# Side-chain changes in a minibinder against a lotus polygalacturonase inhibitor-like protein

The target was a polygalacturonase inhibitor-like protein from Nelumbo nucifera, possibly a single domain of it: MLYSNKLTGTIPDSFGSFKDGEYGGFTLDLSHNQLSGGIPTSINVSSIDLSHNKLSGDASMLLRENGAAEWIYLSHNQLDFDLTKVKFPKKIKVLDLSHNQIHGNIPKQLINKLDLESMDLSYNQLCGKILFGGNVQKMGAKSFAHNRCLCGHHSRTSANKPVCMQ

The starting design was a helical minibinder of 84 residues: MDFVEEIKETLEKVMKFVESSPPKKGPKWSEFYQMVELFYVNLEKQLEKFERQSDPKRKEKAKEKIEKNLEMFLNLYEEFKKEQ

Structure prediction before any mutation:
Amino acid sequence: MLYSNKLTGTIPDSFGSFKDGEYGGFTLDLSHNQLSGGIPTSINVSSIDLSHNKLSGDASMLLRENGAAEWIYLSHNQLDFDLTKVKFPKKIKVLDLSHNQIHGNIPKQLINKLDLESMDLSYNQLCGKILFGGNVQKMGAKSFAHNRCLCGHHSRTSANKPVCMQ
Amino acid sequence: MDFVEEIKETLEKVMKFVESSPPKKGPKWSEFYQMVELFYVNLEKQLEKFERQSDPKRKEKAKEKIEKNLEMFLNLYEEFKKEQ
């Protein structure tokens, strides 16, 4: 029939017709394929797994403050956008953006204002200071590792000395 | 017929319609074919997660999600058929 690990091409804009609030809960899982191109800005669902593809460009619309997102898995793609000004939905619980080309600074909201169950920003191009906060301690240093120039108190073993990781 | 088998049979019916239709060109048809393919893969993954779920409450919620997603898809599919 269809080979789920071999899908190629792009995700069409019409996929935004599948919405949580209008038709109940929609879970989008197209992970582990070879999908390319951008993520349609029309997609607004609570559970998204597009990990392990060749997706590129800006994913910030999935993460919009008034969006439905709660569980976001976008790891192992080629996403490249500025994280600095992204404002996340307050009910977000999982954010896995690891292994992309995401750049900019980590928004203060992710550190201090959200009740995240899991966050992974490792293996990206992030820079700047990581302010001390609950989510930094909760997630641990590995969630921020392998970035371009992240500095700060993300590891308790570093005795609060600012250190840039890269 | 159990839930998983019923869903799979419904999907196979849609796929047979898509495969038996004359090949058509243009952005609208191309987008529809891709949407059907992506939805099929997405629903297949949801069925796999449903089968692996052991907690009865979570399994029932997963079943409800699958049913609603299929209903949304079937509505779009019927609209496409009308435009023939």

The site combined a hydrophobic patch (target Leu7, Ile11, Pro12, Phe15, Phe18, Leu30 and Leu35) with a strand running from Phe26 to Asp29. The binder's second helix lay across both, while its third reached target Phe18 and Phe26.

All structures and binding changes described here came from a computational model's assessment of predicted interfaces, not from measurement. Each variant was built from, and compared with, the best design so far, called the reference. Mutations always refer to the binder.

## 1. Glu31Met and Lys45Arg

Glu31Met with Lys45Arg was disfavored by the calculation. On the second helix, Glu31 had rested against target Pro12 and hydrogen-bonded to Ser14, while Lys45 had bonded to the backbone of target Ser31. Methionine cannot reproduce a carboxylate's hydrogen bonds, but the variant could not be placed reliably, leaving the cause uncertain.

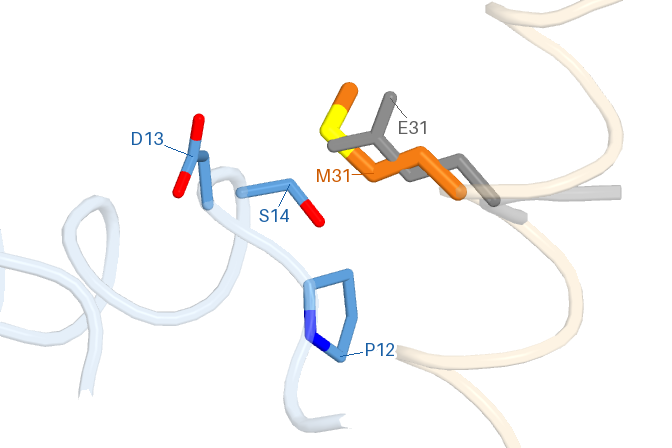
Glu31Met, laid onto the reference pose near target Pro12, Asp13 and Ser14, with the old side chain gray, the new one orange and target residues blue. Here and below, any dashes link polar atoms that lie close in one sampled model; a bond that most other predictions lack is treated as absent in the text.

## 2. Glu37Gln and Lys45His

Pairing Glu37Gln with Lys45His gave a predicted gain. Gln37 kept the glutamate's contact with target Leu7 and added Tyr3. His45 exchanged the lysine's bond to the target Ser31 backbone for hydrogen bonds to the backbone and side chain of Asp29. Either removing a charge beside a leucine or offering imidazole to an aspartate may have helped. Both mutations entered the reference.

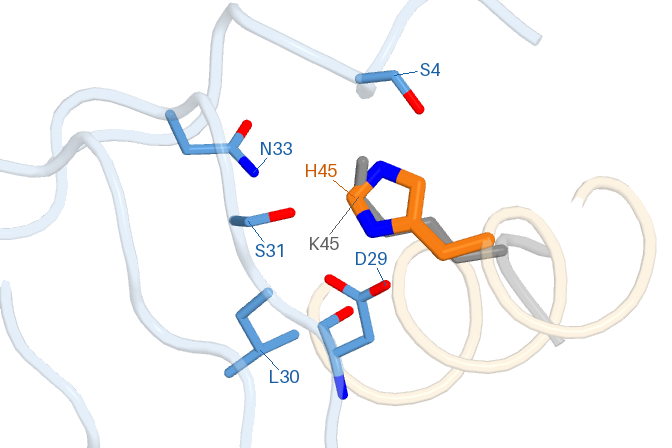
Lys45His beside target Asp29, Leu30 and Ser31.

## 3. Glu31Met and Glu44Phe

Glu31Met together with Glu44Phe was predicted to be severely damaging. In the reference, these second-helix glutamates hydrogen-bonded to target Ser14 and Ser4, respectively. Hydrophobic replacements could have left both serines without partners, although no dependable pose emerged to confirm this.

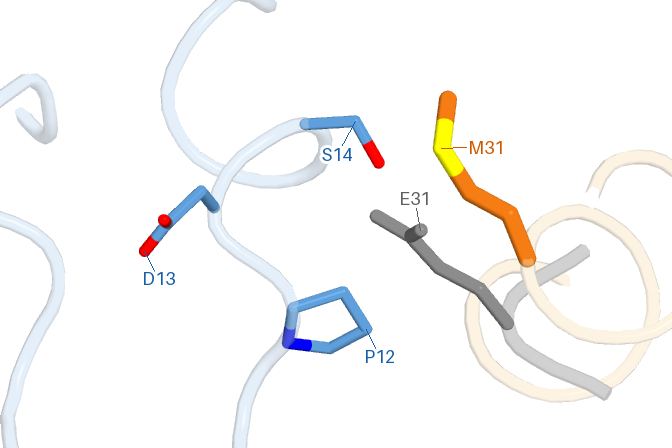
Glu31Met, laid onto the reference pose near target Pro12, Asp13 and Ser14.

## 4. Glu31Asp and Asn42Arg

A large predicted loss followed Glu31Asp and Asn42Arg. Aspartate retained the charge but may have been too short to reach target Ser14. Asn42, midway along the second helix, had bonded to the target backbone at Thr27 and Asp29, a close fit that arginine might crowd. The modelled pose was too uncertain to support either explanation.

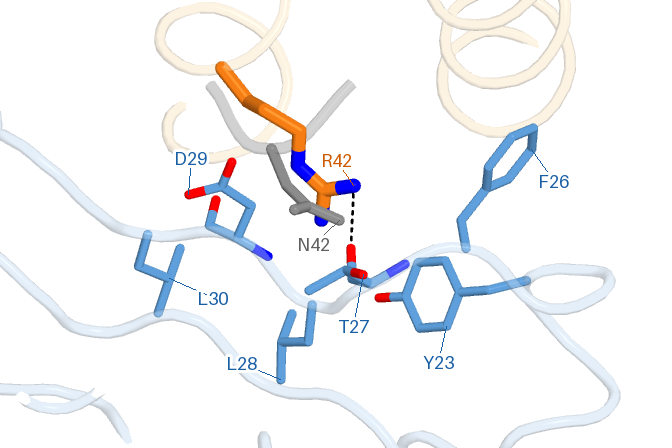
Asn42Arg beside target Thr27, Leu28 and Asp29.

## 5. Gln34Thr and Glu44Thr

The variant carrying Gln34Thr and Glu44Thr was expected to be a weaker binder. From the second helix, Gln34 had hydrogen-bonded to the target loop backbone at Thr8 and Thr10, and Glu44 to Ser4. Threonine is shorter than either and less suited to helices, a plausible explanation given that no reliable pose was available.

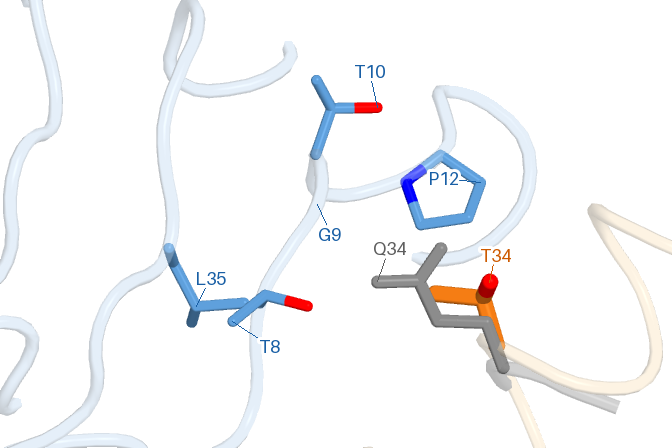
Gln34Thr beside target Thr8, Thr10 and Pro12.

## 6. His45Tyr and Lys65Asp

His45Tyr with Lys65Asp was computed to be unfavorable. The larger tyrosine may not have reproduced the histidine's fit against target Asp29, Leu30 and Ser31. Lys65, on the third helix, had only grazed target Gly25, Thr27 and Ser46. The variant's placement was doubtful, and neither mutation could be singled out.

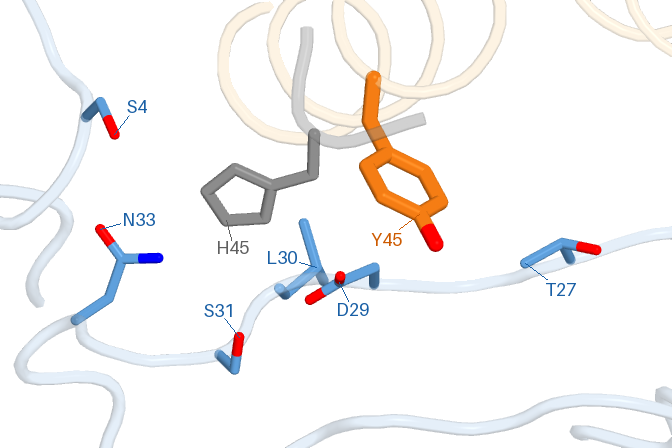
His45Tyr beside target Asp29, Leu30 and Ser31.

## 7. Lys65Asn and Asn75Lys

The calculation strongly favored Lys65Asn with Asn75Lys. Asn65 only brushed target Gly24, Phe26 and Thr27, and position 75, also on the third helix, had no persistent contact before or after. Binder Asn69 moved from target Phe26 to Gly24, and binder Lys49 lost a salt bridge to target Asp49. These contacts did not explain so large an effect. Both mutations were carried forward.

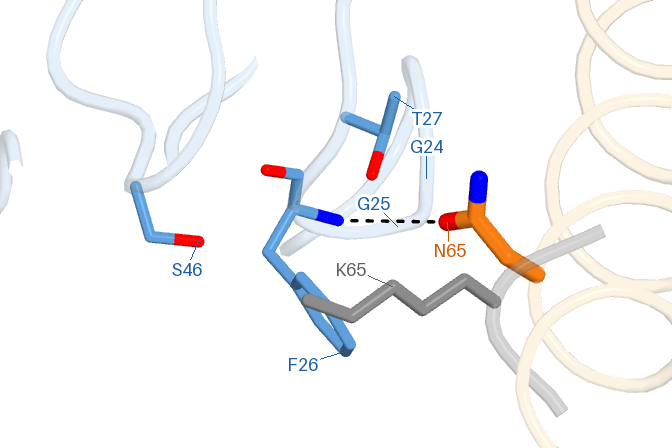
Lys65Asn near target Gly24, Phe26 and Thr27.

## 8. Leu38Phe and Asn65Asp

Leu38Phe and Asn65Asp produced a large predicted loss. Leu38 sat at the center of the hydrophobic patch, against target Leu7, Ile11, Phe15, Leu30 and Leu35. Phenylalanine kept these neighbors and added Pro12, but binder Tyr40 and Gln46 lost their hydrogen bonds to the target backbone, suggesting that the ring displaced the helix. Asp65, which lost the asparagine's light contacts, may also have contributed.

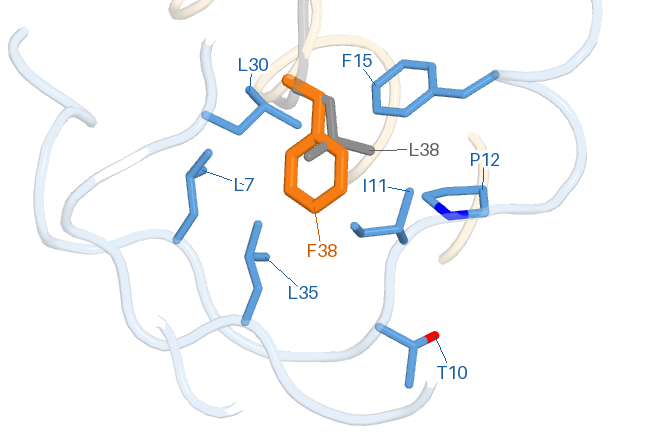
Leu38Phe among target Leu7, Ile11, Pro12, Phe15, Leu30 and Leu35.

## 9. Glu19Ser and Glu31Arg

Combining Glu19Ser with Glu31Arg was expected to give a much weaker binder. Glu19, on the first helix, had hydrogen-bonded to target Tyr3, probably beyond a serine's reach. Arginine reversed the charge facing target Ser14. No trustworthy pose was obtained, as with the earlier substitutions of Glu31.

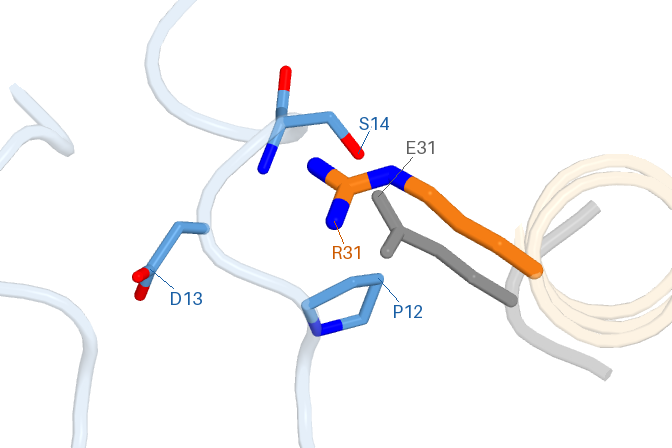
Glu31Arg near target Pro12, Asp13 and Ser14.

## 10. Met15Glu and Tyr40Glu

Met15Glu with Tyr40Glu was predicted to be tolerated, with essentially no change. Met15 on the first helix and Tyr40 on the second had both lain against target Leu2 and Tyr3, and neither glutamate stayed in contact. The binder shifted, losing the hydrogen bonds of Glu19 and Glu31 while Lys49 bonded to target Thr27 and Lys61 met target Tyr23. The new contacts may have offset the losses, and the reference was retained.

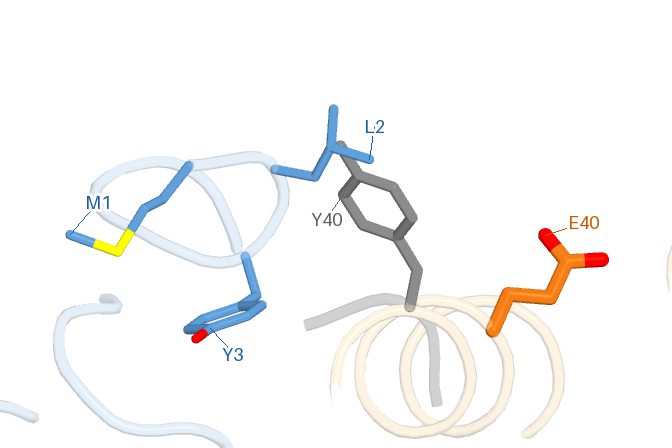
Tyr40Glu near target Met1, Leu2 and Tyr3.

## 11. Met15Thr and Leu38Phe

Met15Thr with Leu38Phe was strongly disfavored by the calculation. Thr15 kept target Tyr3 but lost Leu2. Phe38 again added target Pro12, while binder Gln34 lost its bond to the Thr8 backbone and Glu19 its bond to Tyr3. The recurrence with a different partner suggested that phenylalanine was too bulky here, although it was never tested alone.

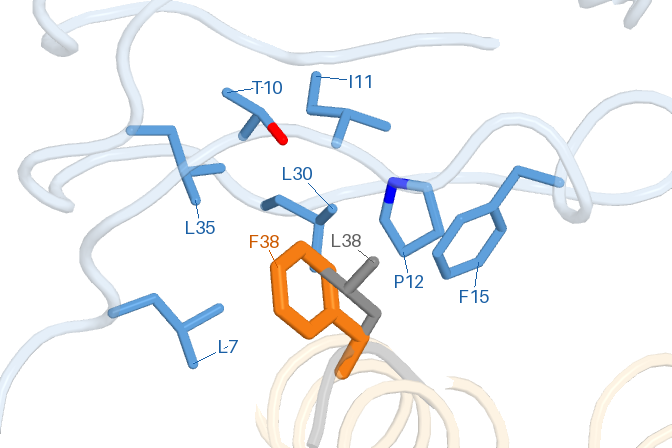
Leu38Phe among target Leu7, Ile11, Pro12, Phe15, Leu30 and Leu35.

## 12. Lys49Arg and Lys75Arg

Lys49Arg and Lys75Arg were together predicted to be advantageous. Late in the second helix, Lys49 had formed a salt bridge with target Asp29, whereas arginine engaged both Asp29 and target Asp49. Its broad guanidinium group plausibly suited the paired carboxylates. Arg75 gained only a glancing contact with target Phe18. Both arginines joined the reference.

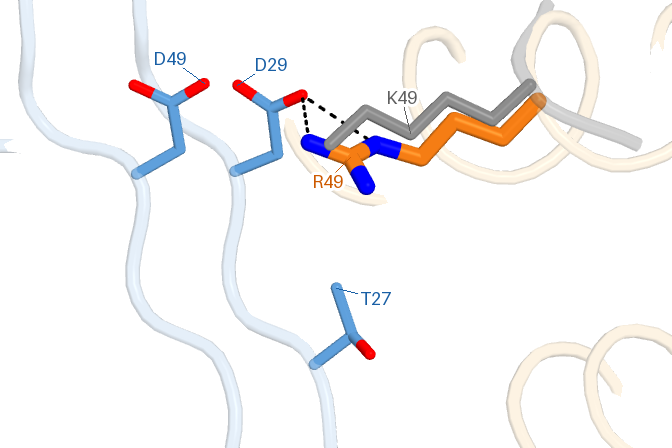
Lys49Arg near target Thr27, Asp29 and Asp49.

## 13. Gln46Leu and Leu76Val

The combination of Gln46Leu and Leu76Val was computed to be favorable. On the second helix, Leu46 remained against target Thr27 but gave up the glutamine's backbone hydrogen bond. On the third, the shorter Val76 lost touch with target Phe18. Leucine may have suited the threonine's methyl group, but the contacts alone did not account for the gain. This variant became the reference.

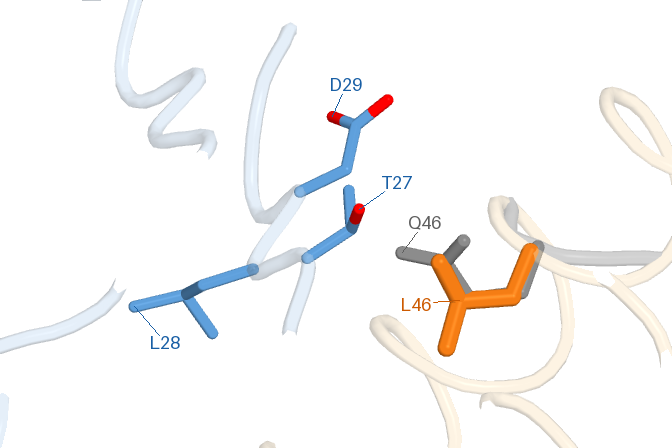
Gln46Leu beside target Thr27, Leu28 and Asp29.

## 14. Tyr40Met and Val41Ala

Tyr40Met with Val41Ala was predicted to be highly damaging. Met40 lost the tyrosine's contacts with target Leu2 and Tyr3. Val41 had nestled against target Tyr3, Leu7 and Leu30, whereas alanine scarcely reached the leucines. Because losing Tyr40 had been tolerated in variant 10, a gap at position 41 was a plausible cause, though not an isolated one.

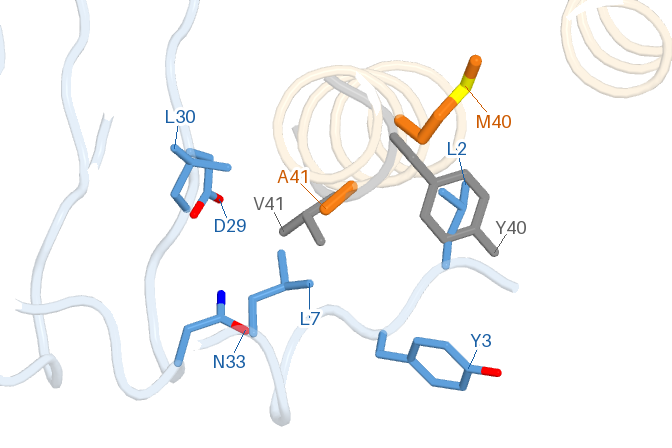
Val41Ala and Tyr40Met near target Leu2, Tyr3, Leu7 and Leu30.

## 15. Gln37Tyr and Tyr40Val

For Gln37Tyr with Tyr40Val, the predicted loss was large. Despite its size, Tyr37 made less contact with target Leu7 than glutamine had, and Val40 lost Leu2 and Tyr3. Binder Glu31 also lost its bond to target Ser14, and binder Met35 left Pro12 and Ser14. The helix may have sat less well, but the responsible mutation remained unclear.

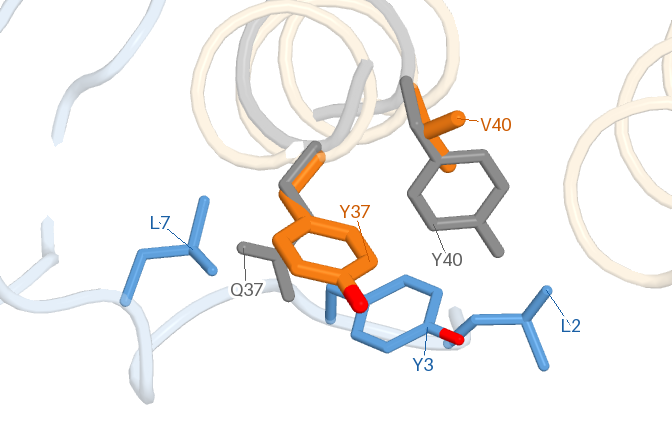
Tyr40Val and Gln37Tyr near target Leu2, Tyr3 and Leu7.

## The resulting design

Variant 13 was the best overall, with a confidently modelled interface, and was expected to be a much stronger binder than the starting design. It carried Glu37Gln, Lys45His, Gln46Leu, Lys49Arg, Lys65Asn, Asn75Arg and Leu76Val.

Its sequence was: MDFVEEIKETLEKVMKFVESSPPKKGPKWSEFYQMVQLFYVNLEHLLERFERQSDPKRKEKAKENIEKNLEMFLRVYEEFKKEQ

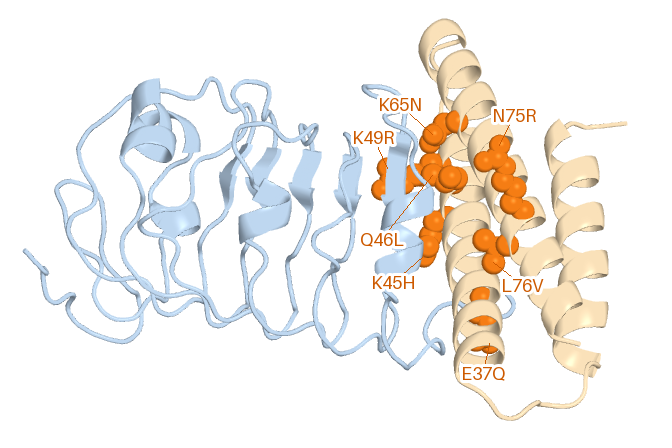
The final complex, with the target pale blue, the binder pale orange and side chains that differ from the start shown as orange spheres.

## What the predictions favored

The binder's second helix carried most of the interface. The predictions favored designs that met the target's hydrophobic patch with Met35, Leu38 and Val41, with Tyr40 beside target Leu2 and Tyr3. Around this core, they favored retaining polar side chains of suitable reach: Glu31 for target Ser14, Gln34 for the Thr8 and Thr10 backbone, and Asn42 for the Asp29 backbone. Along the target's strand, the preferred set was His45 beside Asp29 and Ser31, Leu46 against Thr27, and Arg49 between the two aspartates. Neutral amides at binder positions 37 and 65 also accompanied predicted gains.

Since mutations always came in pairs, individual assignments remained inferences. With that limit, the predictions argued against replacing Glu31, shortening Gln34, Val41 or Glu44, introducing aspartate at 65 or arginine at 42, and placing large aromatic rings at 37, 38, 44 or 45.